The starting design is a 90-residue minibinder that is modelled with its second, third and fourth helices against the target, an ankyrin repeat domain-containing protein from Ruegeria.

Target sequence: MSEDETQPRVKPDAPVSAKPPKFSELDVTGPAYYGDVAALDRRIADGIDINRTDEATGLSALHVAVGTNNLALTKTLVEEHGAEFFADRFGRWPSLIAIECEVSDELSDYIVSAEAQFLGLSDQD

Starting design: MESKEKFMKNIKEFAEELSSNDKFAALLEELSESRYEYYKNLSIEELEAEIKKFEKRKEKYKKRGNKYVVVILEVLIFMIKKFKEEKEKQ

From binder helix 2, Arg35 forms a salt bridge with target Glu100, and Tyr38 rests on target Lys11 and Pro12. From helix 3, Arg57 and Arg64 pair with target Glu102 and Asp105. Helix 4 covers target Ile99 and Val112 with Tyr68, Val69 and Leu73. All structures and binding effects here are computed estimates that await experimental confirmation. Each mutant is compared with the baseline, the best design so far.

The first swap, p.Arg35Val, removes an arginine that both pairs with target Glu100 and hydrogen-bonds to the backbone of target Phe90. With it in place, the target is predicted to be engaged less well than by the baseline. Valine finds no lasting contact, probably because it lacks both reach and charge.

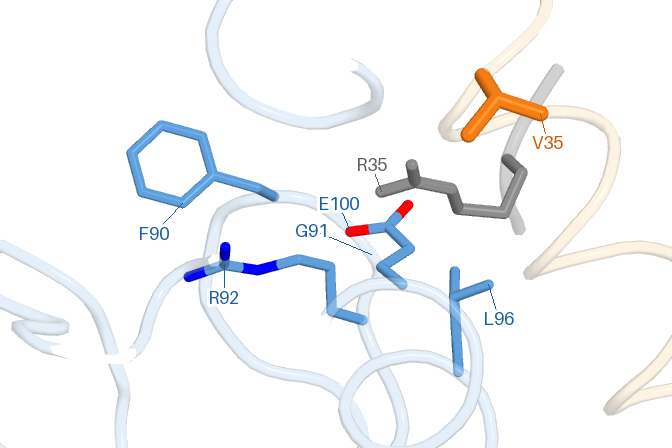
The p.Arg35Val swap, with the old side chain gray, the new one orange, and target residues including Phe90 and Glu100 blue. In every panel, a dashed line is a polar contact in that particular model; only those that persist from model to model count as bonds in the text.

In helix 2, p.Leu31Trp enlarges a leucine that has no consistent target contact. Once it is made, the modelled interaction is undermined. Tryptophan reaches target Gly91 and Leu96, so the contacts alone do not explain the loss.

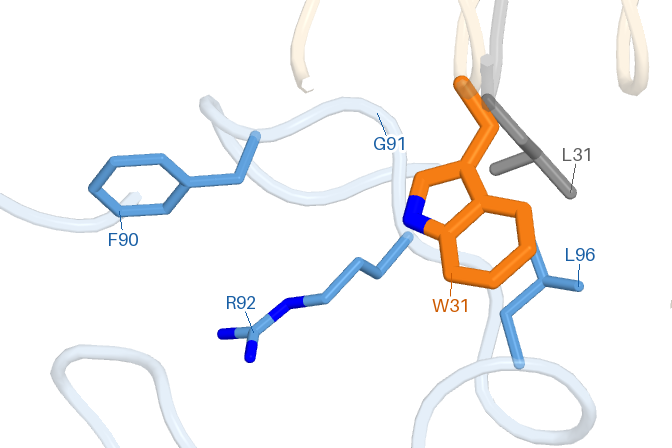
The p.Leu31Trp swap beside target Gly91 and Leu96, with the old binder laid onto the new pose.

The swap p.Arg35Leu tries a larger hydrophobic replacement for the arginine that holds target Phe90 and Glu100. Predicted affinity is reduced. Leucine meets target Leu96, and binder Tyr61 reaches target Ser108, but these contacts apparently cannot replace the hydrogen bond and salt bridge.

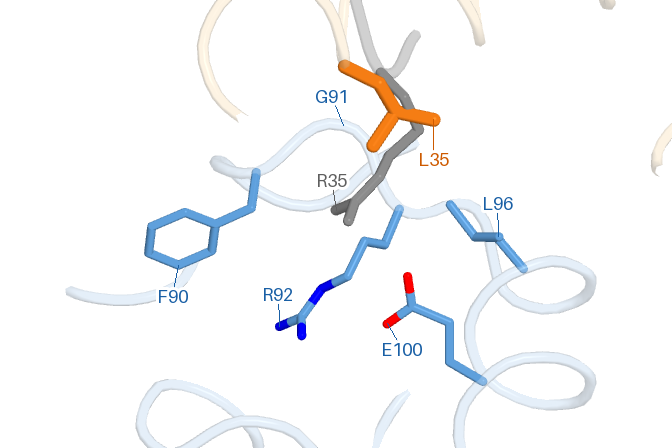
The p.Arg35Leu swap near target Phe90, Leu96 and Glu100.

Next door, p.Ser34Asn lengthens a serine that only grazes Gly91 in a target loop. With asparagine in place, computed engagement is worse than the baseline's. The amide sits more fully against target Gly91, which gives no clear reason for the decline.

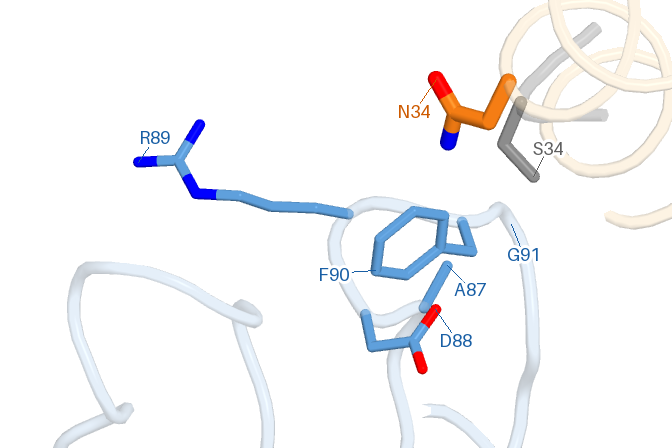
The p.Ser34Asn swap along target residues Ala87 to Gly91, with the old binder laid onto the new pose.

In helix 4, p.Leu76Ile reshapes a side chain that brushes target Leu96. Once it is made, the predicted interaction is about preserved, and the baseline keeps leucine. Isoleucine makes firmer contact with target Leu96, seemingly too small a difference to matter.

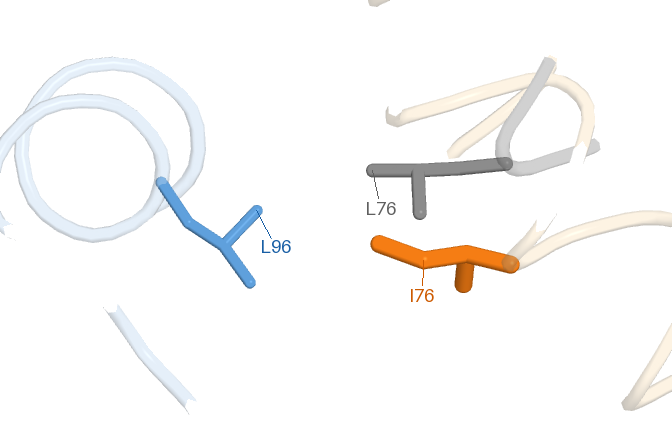
The p.Leu76Ile swap beside target Leu96.

The swap p.Ser34Asp puts a negative charge where serine skims target Gly91. Predicted affinity is improved, and this mutant becomes the baseline. Aspartate nestles against target Ala87, Gly91 and Trp93, and hydrogen-bonds to that tryptophan. Elsewhere, binder Leu27 gains contact with target Glu115 and Leu119, and binder Asn66 hydrogen-bonds to target Asp109. Since the similarly sized asparagine fares worse, the likely advantage is the carboxylate, a strong hydrogen-bond acceptor.

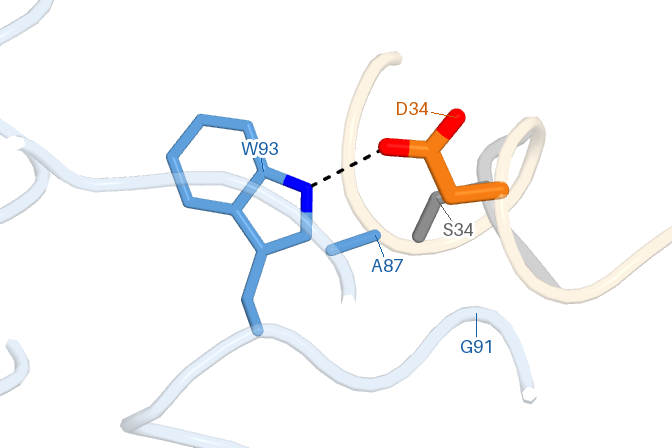
The p.Ser34Asp swap with target Ala87, Gly91 and Trp93.

In this baseline, binder Tyr38 lies only lightly against target Asp13 and Phe90, and p.Tyr38Arg trades its ring for a flexible cation. With arginine in place, the target is predicted to be engaged far less well. The arginine finds no stable partner, the binder moves, and its Asp34 loses the hydrogen bond to target Trp93. New salt bridges elsewhere apparently do not compensate.

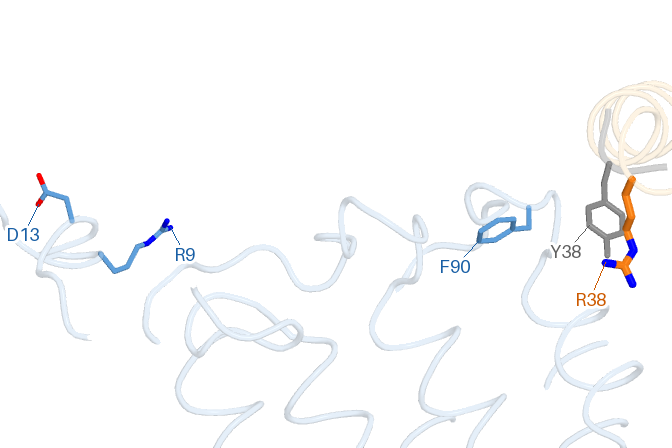
The p.Tyr38Arg swap near target Arg9, Asp13 and Phe90.

In helix 4, p.Tyr68Ile replaces a ring that leans on target Val112. Once it is made, the computed interaction is weakened. Isoleucine keeps that contact, but binder Ile72 parts from target Val112 and binder Leu27 from target Trp93. The larger tyrosine may help seat the surrounding interface.

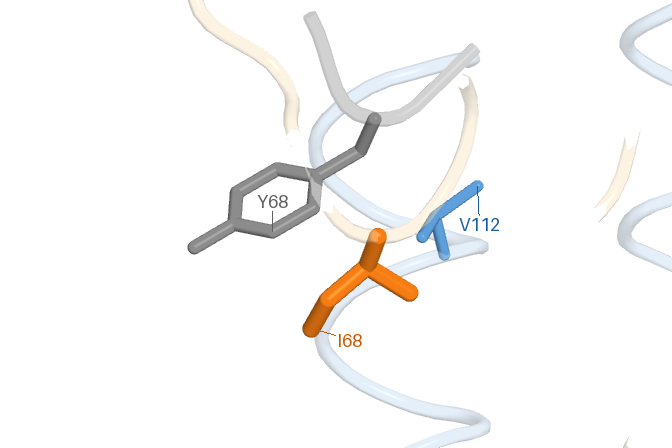
The p.Tyr68Ile swap beside target Val112.

The swap p.Tyr38Phe removes just the hydroxyl from the residue that skims target Asp13 and Phe90. Expected affinity is improved, and the swap joins Asp34 in the baseline. Phenylalanine only brushes target Phe90, so contacts do not explain the gain. Taken with the arginine mutant, the result suggests that this site prefers a nonpolar ring.

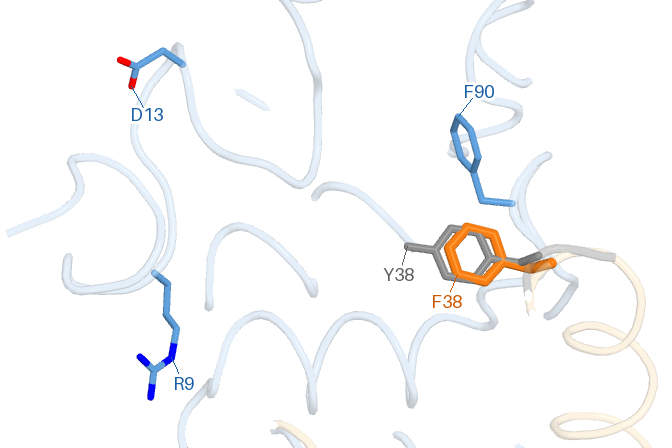
The p.Tyr38Phe swap near target Arg9, Asp13 and Phe90.

The swap p.Arg35Lys keeps the charge of an arginine that now bonds to target Phe90 and Glu100, lies against target Gly91 and Leu96, and sits near the like-charged target Arg92. With lysine in place, modelled engagement is far worse than the baseline's. Lysine merely grazes target Phe90, and the binder shifts. Charge alone seems insufficient: arginine's broad guanidinium group can serve a backbone carbonyl and a carboxylate together.

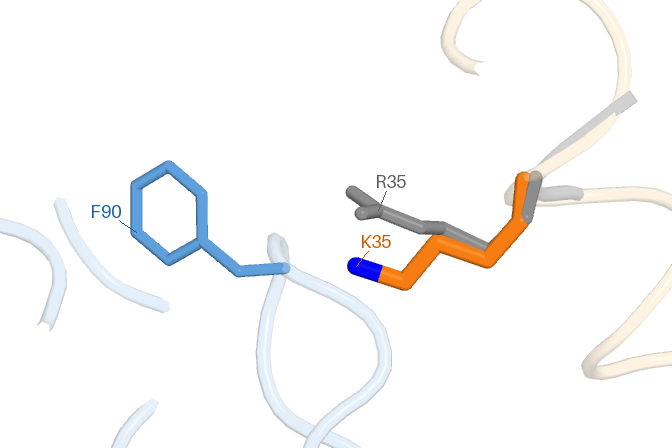
The p.Arg35Lys swap beside target Phe90, with the old binder laid onto the new pose.

In helix 3, p.Glu50Asp shortens an acid lying close to the like-charged target Glu100. Once it is made, the predicted interaction is severely undermined. Aspartate has no steady target contact, and the binder moves, separating its Phe24, Leu27 and Glu30 from target Val112, Glu115 and Leu119, respectively. The local contacts do not explain this, though aspartate's lower helix propensity may contribute.

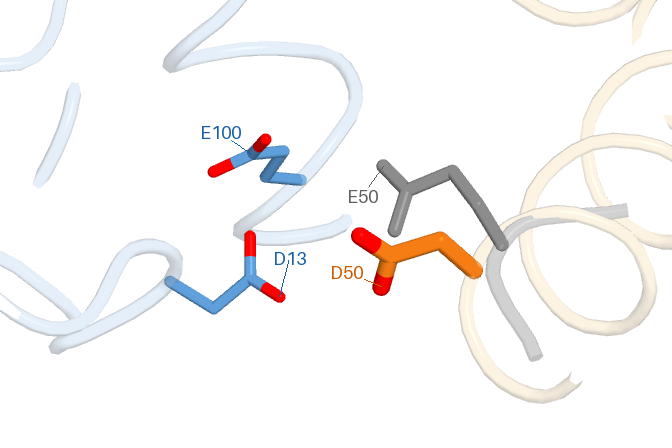
The p.Glu50Asp swap with target Asp13 and Glu100.

In helix 2, p.Phe24Glu substitutes an acid for a ring resting on target Val112. Predicted affinity is sharply reduced. Glutamate meets target Leu121 instead, and the displaced binder loses contacts including that of its Asp34 with target Trp93. A charged group is probably a poor partner for the hydrophobic valine.

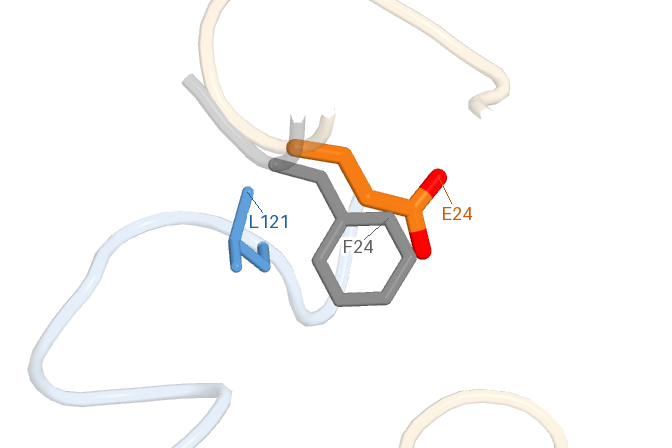
The p.Phe24Glu swap beside target Leu121, with the old binder laid onto the new pose.

The swap p.Lys53Phe replaces a helix 3 lysine that forms a salt bridge with target Glu100. With it in place, the target is predicted to be engaged less well than by the baseline. The ring lies against target Arg9 and Glu100, and the binder settles differently. Surface contact appears to be a poor substitute for pairing with this acid.

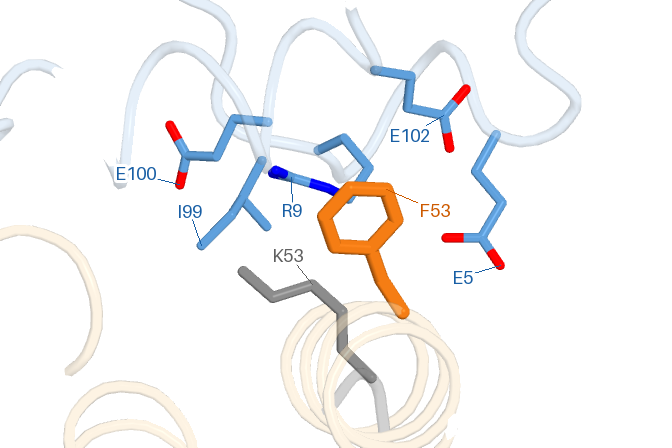
The p.Lys53Phe swap near target Arg9, Glu100 and Glu102.

Binder Leu31 now touches target Trp93, and p.Leu31His makes that position more polar. Once the swap is made, the modelled interaction is greatly weakened. Histidine still meets the tryptophan, but binder Leu27 loses target Trp93 and Glu115, and binder Phe24 loses target Val112. Both rings tried here fare worse, which suggests that leucine's aliphatic shape matters.

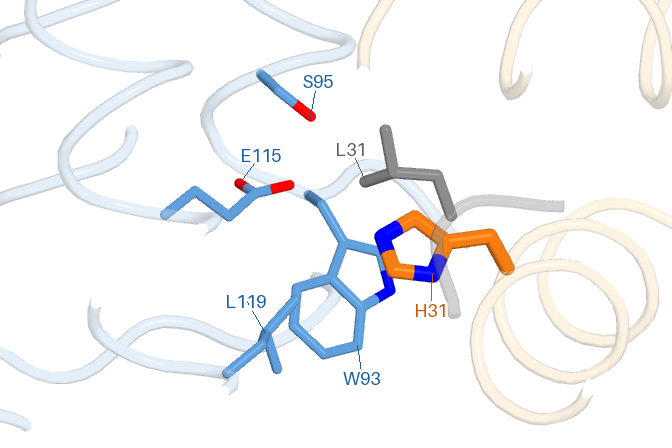
The p.Leu31His swap with target Trp93, Glu115 and Leu119.

In helix 2, p.Ala26Val enlarges an alanine just within reach of target Leu119. Computed affinity is essentially unchanged, and the baseline keeps alanine. Valine fits more closely against that leucine while binder Phe24 leaves target Val112, so the two effects may cancel.

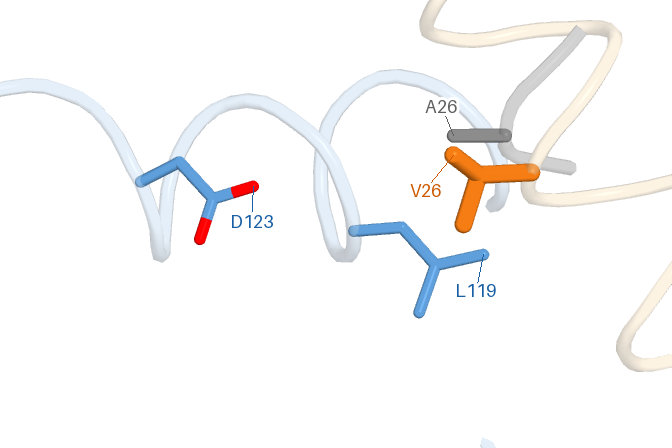
The p.Ala26Val swap near target Leu119 and Asp123.

The swap p.Arg35Gln puts a neutral amide in place of the arginine linking target Phe90 and Glu100. With glutamine there, predicted engagement is far worse than the baseline's. The backbone hydrogen bond survives, but the salt bridge disappears and the binder slips. That hydrogen bond alone seems unable to hold helix 2 in position.

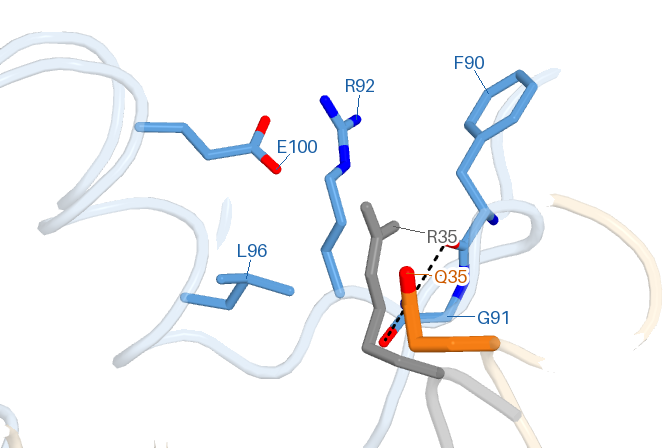
The p.Arg35Gln swap near target Phe90, Leu96 and Glu100.

The best design overall carries p.Ser34Asp and p.Tyr38Phe. It is predicted to bind far better than the starting design, and its interface is modelled with confidence.

Final design: MESKEKFMKNIKEFAEELSSNDKFAALLEELSEDRYEFYKNLSIEELEAEIKKFEKRKEKYKKRGNKYVVVILEVLIFMIKKFKEEKEKQ

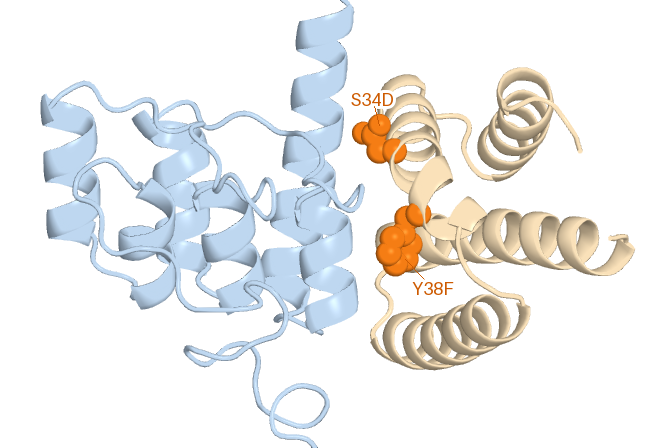
The whole final complex, with the target pale blue, the binder pale orange, and the side chains from p.Ser34Asp and p.Tyr38Phe as orange spheres.

Against this target, the predictions favor two polar anchors on binder helix 2: Asp34, hydrogen-bonded to target Trp93, and Arg35, spanning the target's Phe90 backbone and Glu100. On the same helix, they favor phenylalanine at position 38 and hydrophobic Phe24, Leu27 and Leu31 over target Trp93, Val112 and Leu119. Helix 3 meets target Glu100, Glu102 and Asp105 with the positive charges of Lys53, Arg57, Lys60 and Arg64, although only Lys53 is tested by a swap. Helix 4 covers target Ile99 with the aliphatic Val69, Ile72 and Leu73, which are also untested.

The predictions argue against replacing binder Arg35, even with lysine, and against an acid at 24, a ring at 31, asparagine at 34, arginine at 38 or phenylalanine at 53. They also favor keeping Glu50 and Tyr68 over the smaller residues tried. Above all, they favor keeping helix 2 seated, since every large predicted loss comes with broken contacts along it, even when new ones form elsewhere.